The target is a RapZ C-terminal domain-containing protein from Corynebacterium, possibly just one domain of it: MIQFVSYGIKNGPPPAFDVLIDCLDLPDPSPVVLDTPGTTAEVAEVILGANPLVQSWLQVVTALVLERMKTDGSFTVAFACSAGWHRSPFAAEHVAAMLRAAGVEVAVCHRDLEVIG

The starting design is a 75-residue minibinder: MTKEELEEKAREAAESYNNPERDENGRVVSRINFKPFSEFANGLEGYVESIKDPEEAEEEAEELKLLLFKLLFGL

Here is the predicted structure of the unmutated complex.
Amino acid sequence: MIQFVSYGIKNGPPPAFDVLIDCLDLPDPSPVVLDTPGTTAEVAEVILGANPLVQSWLQVVTALVLERMKTDGSFTVAFACSAGWHRSPFAAEHVAAMLRAAGVEVAVCHRDLEVIG
Amino acid sequence: MTKEELEEKAREAAESYNNPERDENGRVVSRINFKPFSEFANGLEGYVESIKDPEEAEEEAEELKLLLFKLLFGL
């Protein structure tokens, strides 16, 4: 089982992981979309629209996960951004969607989105 | 940034993903980030803004993005 965990570096130590995807340099949507989490189409549209290479980078991340699967049957990929609200949940959801479209099972957890509820 | 400098940036970005830091078992341990892509994208934006013909600007942008993809996947 492949597990994805998104988190914010401001919210404590990282979760356990085998691979770290650093989302801090992705376009920051917060000036435009403050109260909506990165799991939504609204935030995804903002981040994807801000830099045309974001989609390409997500494809690179997907390819790296597929490479790891050739040697490991189970591993955890952590996605990090500042608060764990926009960029890292966005990246985790989009890479997971690409993997699932390829028939790969992925469990996704957004560590810091659950804190609000 | 010149076209040649952008091509070098694409090669650097691809190198960072193709030769990442690996442990003794061959597993990738380096962090994967967007920064090389962000630097390439910023340089590309500046380069294509200097091109007055919008069709030429679009073709140049697509050519350079395709170069990055080919380098990333060994094509």

No laboratory measurement stands behind what follows; the structures and the verdict on each change are computed predictions.

The binder lays a short strand along the target's strand, with I32 forming backbone hydrogen bonds to target L20 and D22. Binder F34 and F37, in the second helix, rest against the target helix bearing L53 and W57. Farther along that target helix, V60 meets Y17 from the binder's first helix and F69, L72 and F73 from its third. Binder R22, R27 and R31 form salt bridges with target E67, D72 and D22, respectively.

What happens with F34V/F69T? Binder F34 lies among target D25, L26, N51, L53, V54 and W57, while F69 touches target S56. The variant ranks lower than the start, and the model cannot place it with confidence. Two small, branched side chains probably cannot cover the surface that the rings did.

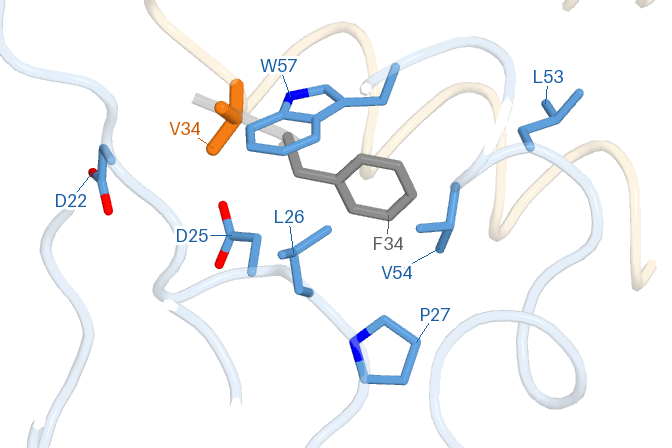
F34V beside target D25, L26, L53, V54 and W57, with the old side chain gray, the new one orange and target residues blue. Each close-up shows one of several predicted models, with close polar atoms joined by dashes; the text counts only contacts that most of the models share.

How does E7R/I32D/N33D/E45I fare? Binder I32 packs against target I21 and L64, N33 touches target D22 and W57, and neither glutamate has a lasting contact. The set is predicted to be strongly deleterious, with no reliable binding mode. A likely cause is that D32 brings charge to a hydrophobic patch while D33 approaches the acidic target D22.

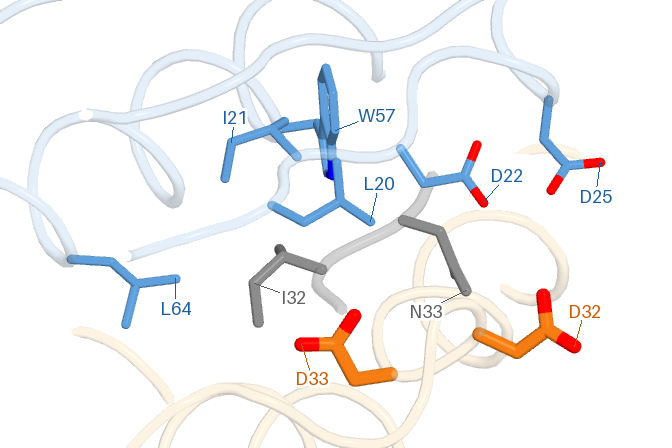
I32D and N33D, laid onto the earlier pose, near target I21, D22, W57 and L64.

What about I32F/A41F? Binder I32 sits against target I21 and L64, and A41 only grazes target N51 and L53. This variant ranks higher and becomes the current lead. F32 keeps the strand pairing and reaches target W57, V60, V61 and L64, while F41 packs against target L53. Binder S30 also gains backbone hydrogen bonds to target D18 and L20. Fuller hydrophobic packing and longer pairing plausibly outweigh a few lost contacts, though neither replacement can be credited alone.

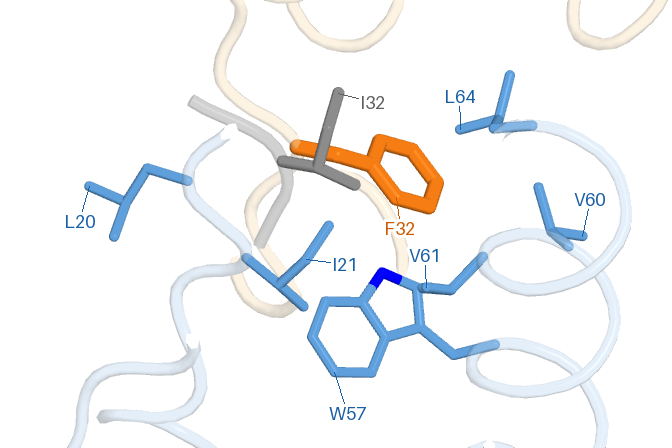
I32F among target I21, W57, V60, V61 and L64.

Where does Y17M/S38W leave us? In the current lead, Y17 touches target L64 and S38 brushes target L53. The pair is computed to be unfavorable. M17 still meets L64 and W38 gains nothing, while binder L72 and F73 lose contact with target L64 and V60, respectively. The binder's third helix may have shifted.

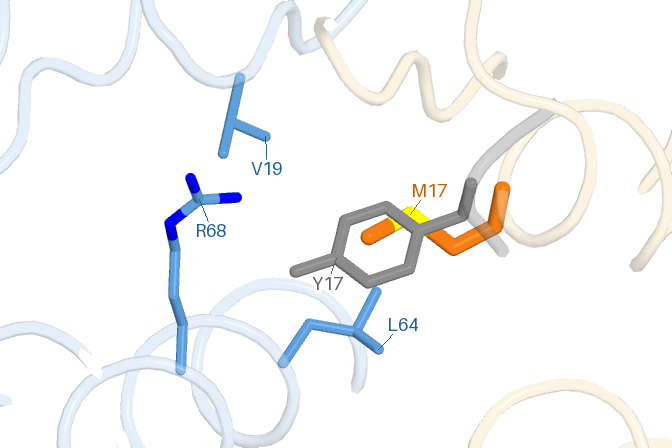
Y17M near target V19, L64 and R68.

What does R27L/L72I do? Binder R27 now forms a salt bridge with target D18, and L72 rests on target L64. The variant ranks lower. I72 touches both V60 and L64, but L27 finds no stable partner, and binder F34 loses a backbone hydrogen bond to target D22. Those polar losses may explain the decline.

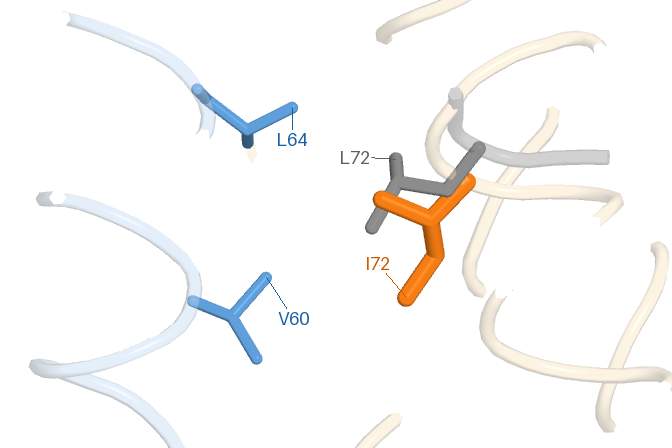
L72I beside target V60 and L64.

How would you call S30N/F34L? Binder S30 pairs with target D18 and L20, and F34 pairs with target D22 while packing against D25, L26, L53, V54 and W57. The change is predicted to destabilize the complex considerably. N30 touches target V19 but drops the D18 bond, and L34 loses D22, L53 and V54. Shorter pairing and an underfilled pocket seem to outweigh a regained salt bridge from binder R31 to target D22.

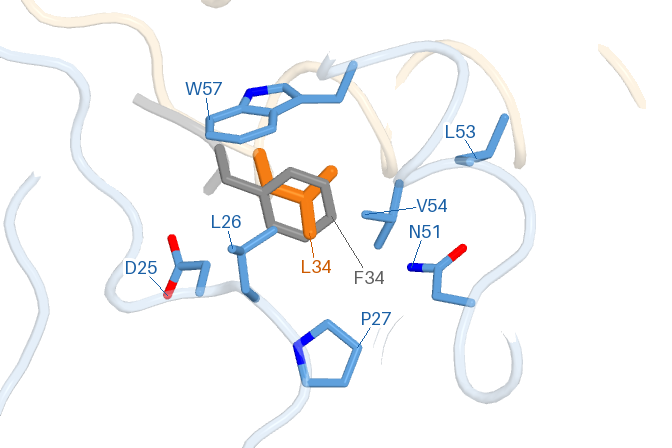
F34L among target D25, L26, L53, V54 and W57.

And F32V/F37S? Both binder rings contact target W57 and V60, with F32 also reaching V61 and L64, and F37 reaching S56. The variant ranks far lower, and its placement is uncertain. Shrinking both probably removes much of the hydrophobic cover over the target helix.

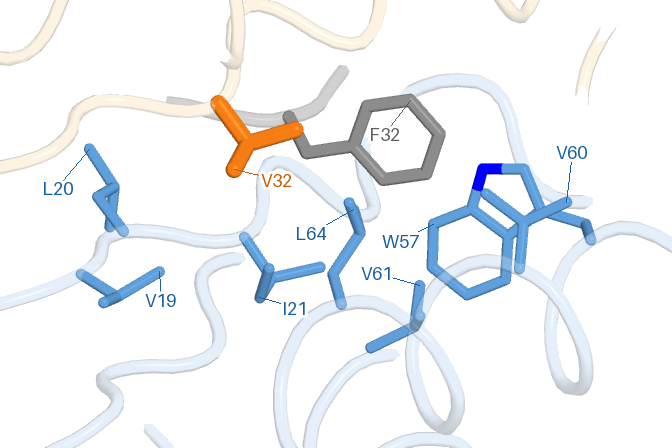
F32V near target I21, W57, V60, V61 and L64.

What follows from S30D/F69Y? Binder S30 pairs with target D18 and L20 through its backbone, and F69 packs against target V60. The pair is predicted to be deleterious. D30 preserves the pairing, touches target V19 and adds a salt bridge to target R68, but Y69 has no persistent contact. The new charge pair may not repay the lost packing, particularly with the acidic D18 nearby.

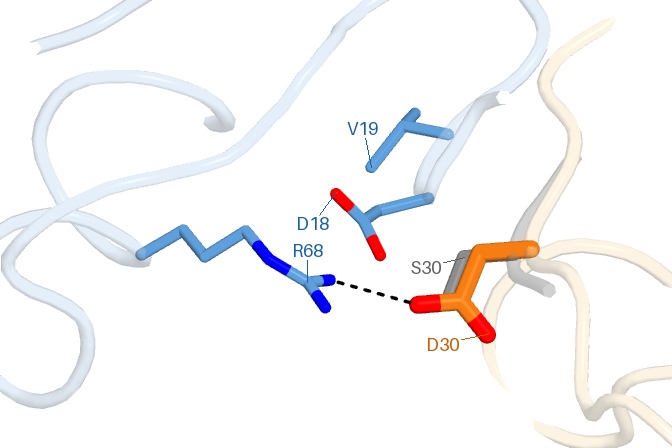
S30D beside target D18, V19 and R68.

How does F32I/N33M/F41A/Y47F compare? Binder F32 spans target W57, V60, V61 and L64, N33 touches target D22, F41 touches target L53, and Y47 has no regular partner. The set is computed to be highly unfavorable. M33 adds a backbone hydrogen bond to W57, A41 still meets L53, and F47 stays uninvolved. I32 gains target I21, but both it and binder F69 lose V60. Since the set undoes I32F/A41F, thinner packing is a reasonable explanation.

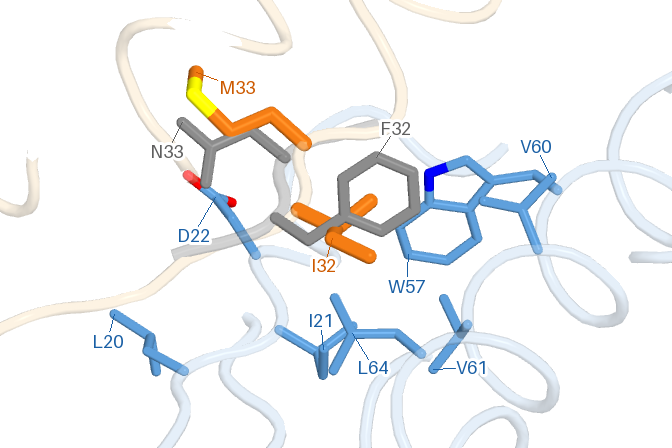
F32I and N33M near target I21, D22, W57, V60 and L64.

What would you expect of S30V/F32L/F34M/S38T? Binder S30, F32 and F34 pair with the target strand, the two rings flank target W57, and S38 skims target L53. The variant ranks much lower, with no trustworthy arrangement of the two chains. Leucine and methionine remain hydrophobic, so ring shape may matter, although four simultaneous replacements obscure the cause.

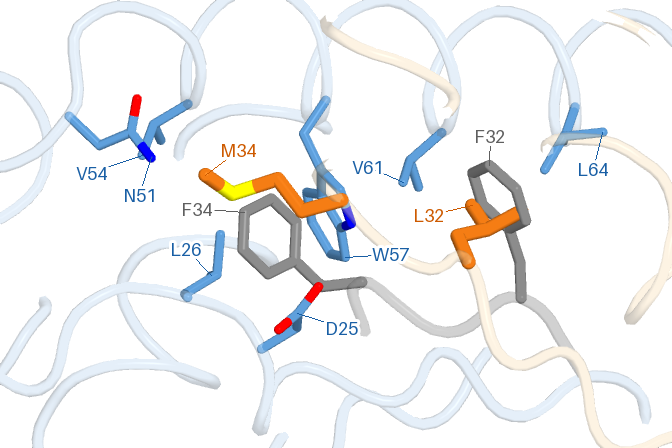
F34M and F32L near target L26, V54, W57, V61 and L64.

What comes of F32Y/F34D? Binder F32 reaches target V61 and L64, and F34 nestles against target L26 and V54. This is predicted to destabilize the complex severely, and no dependable pose emerges. A hydroxyl and a carboxylate would probably be costly to bury here, the latter especially so beside target D22 and D25.

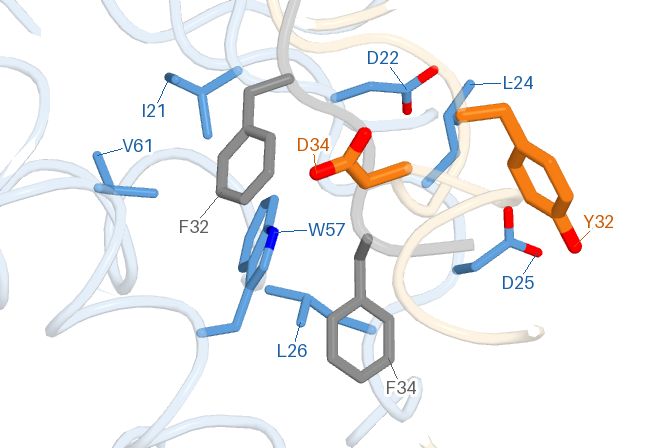
F32Y and F34D, laid onto the earlier pose, near target D22, D25, L26, W57 and V61.

Where does F34Y/F37E/L72F/F73M land? Binder F34 and F37 share target W57, L72 touches target L64, and F73 covers target V60, A63 and L64. It ranks far below the current lead, and the model settles on no convincing complex. Added polarity at 34 and 37 is a plausible cause, though the third-helix replacements could contribute.

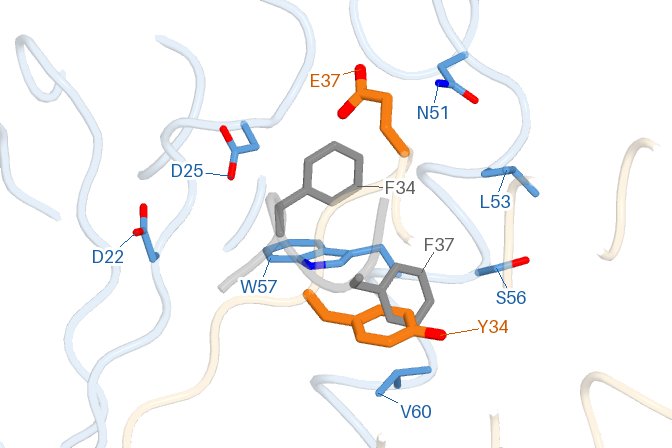
F34Y and F37E near target D25, L53, S56, W57 and V60.

What is the effect of A13L/R31H? Binder A13 has no consistent target contact, and R31 lies against target L20. The pair is predicted to be beneficial, making this the current lead. L13 stays off the target, H31 retains L20, and binder S30 gains contact with target V19. So small a change in contacts does not really explain the gain.

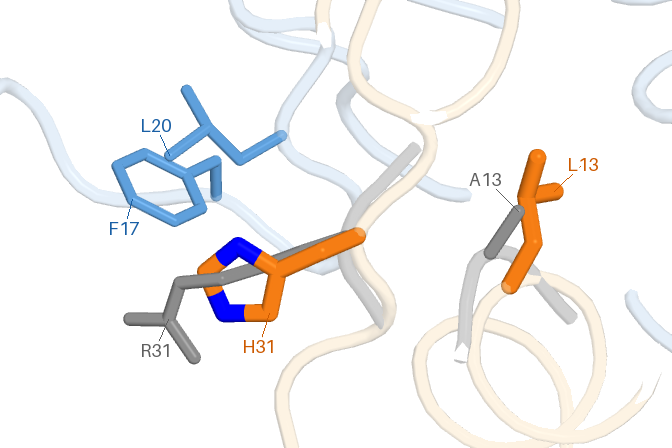
R31H and A13L, shown with target F17 and L20.

How about R27K/N33H/F37L/N42Q? Binder R27 now barely reaches target A16 and F17, N33 hydrogen-bonds to the backbone of target D22, F37 covers target S56, W57 and V60, and N42 grazes target L53. The set is computed to be very unfavorable. K27 meets target P14, H33 trades the D22 bond for a backbone bond to W57, and Q42 packs against L53. L37 loses S56, and binder S30 loses target D18 and V19. Despite new contacts from binder V28, frayed pairing and a smaller residue at 37 may account for the drop.

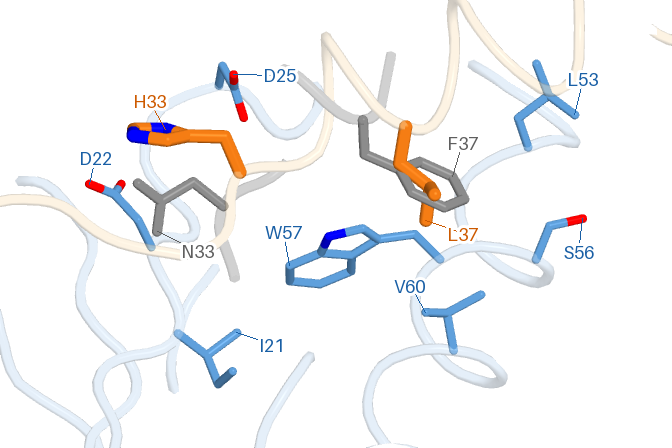
F37L and N33H near target D22, S56, W57 and V60.

What does F32I/N33K/F37Q/F41M bring? The three binder phenylalanines cover the target helix from L53 to L64, and N33 bonds to target D22. The variant ranks far lower. I32 gains target I21 and a D22 backbone bond but loses V60 and V61, and Q37 loses S56. K33 touches D22 without a salt bridge and bonds to W57 through its backbone, while M41 keeps L53. Binder F34 also loses its D22 bond. Reduced aromatic packing again seems likely to matter.

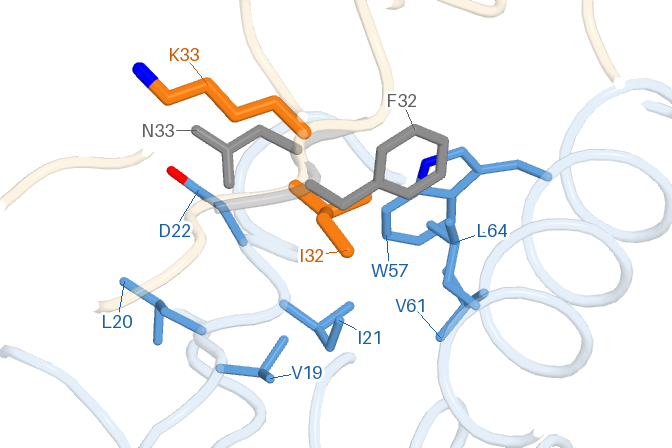
F32I and N33K near target I21, D22, W57, V61 and L64.

How does Y17I/V29N/F32I/F73I turn out? Binder Y17, F32 and F73 all touch target L64, and V29 rests on target F17. The set is predicted to be markedly deleterious. I17 and N29 keep those partners, but I32 packs only against target I21 and W57, and I73 merely brushes target E67. With binder L72 also moving from L64 to V60, the loss of cover over L64 is a probable cause.

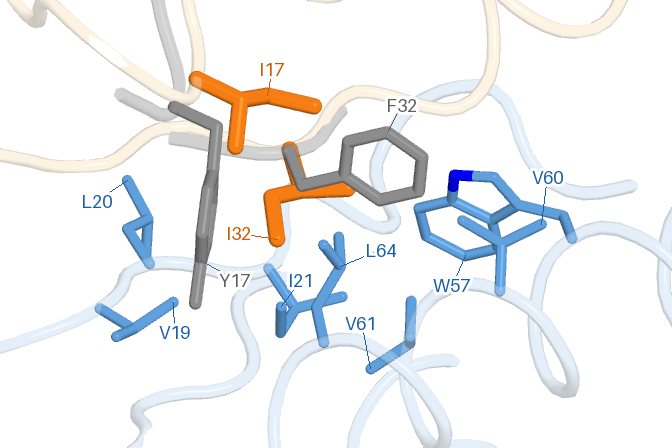
F32I and Y17I near target I21, W57, V60 and L64.

What happens with R27K/V28H/N33G/E49Q? Binder R27 and V28 skim the target's A16 to D18 stretch, N33 bonds to target D22, and E49 has no lasting contact. The variant is predicted to stabilize the complex and becomes the current lead. K27 forms a salt bridge with target D18 and a hydrogen bond to the backbone of target F17, while H28 and Q49 contribute little or no contact. G33 bonds to target W57 through its backbone, and binder F32 adds target I21. Glycine may let the strand settle closer, but both K27 and that W57 bond also appeared in lower-ranking variants, so no single replacement earns the credit.

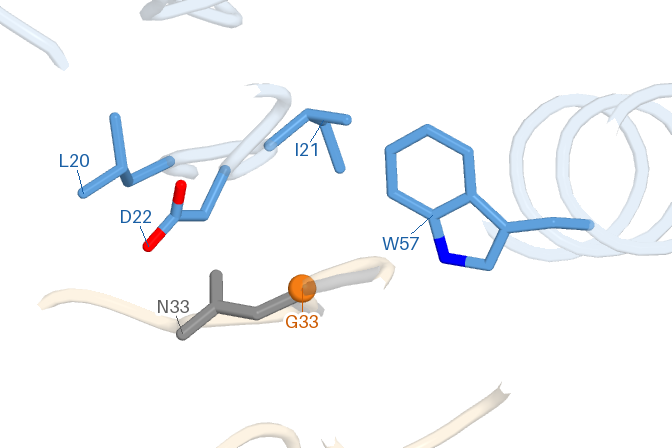
N33G beside target L20, I21, D22 and W57.

That design is the best overall. It carries A13L/R27K/V28H/R31H/I32F/N33G/A41F/E49Q, ranks far higher than the start and has a confidently predicted interface: MTKEELEEKARELAESYNNPERDENGKHVSHFGFKPFSEFFNGLEGYVQSIKDPEEAEEEAEELKLLLFKLLFGL

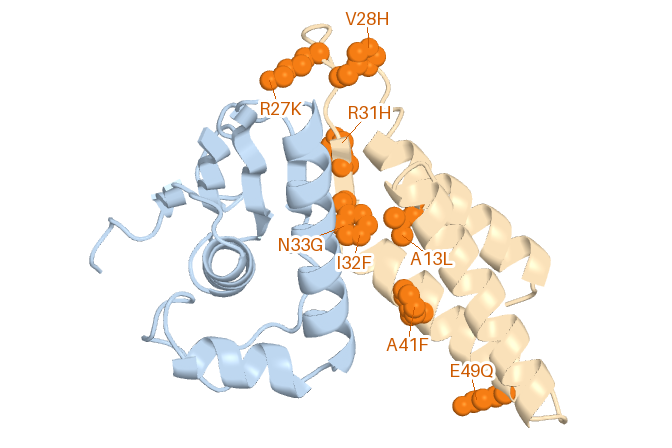
The whole final complex, with the target pale blue, the binder pale orange and side chains that differ from the start as orange spheres.

So what does this target want? The predictions favor a binder strand whose positions 30, 32 and 34 pair with the backbone of target D18, L20 and D22, together with broad hydrophobic cover of the neighboring target helix. Phenylalanine is favored at binder 32, against target I21, W57, V60, V61 and L64; at 34, against target L26, L53, V54 and W57; and at 37, against target S56, W57 and V60. Binder F41 extends the cover to target L53, while Y17, F69, L72 and F73 enclose the region around target V60 and L64. The best design also has a positive side chain at 27 facing target D18, serine at 30 and glycine at 33.

Because replacements always came in groups, these preferences are inferences. The predictions argue against shrinking the rings at 32, 34 and 37, putting polar or charged groups in their place, or giving up packing and strand pairing for an extra salt bridge.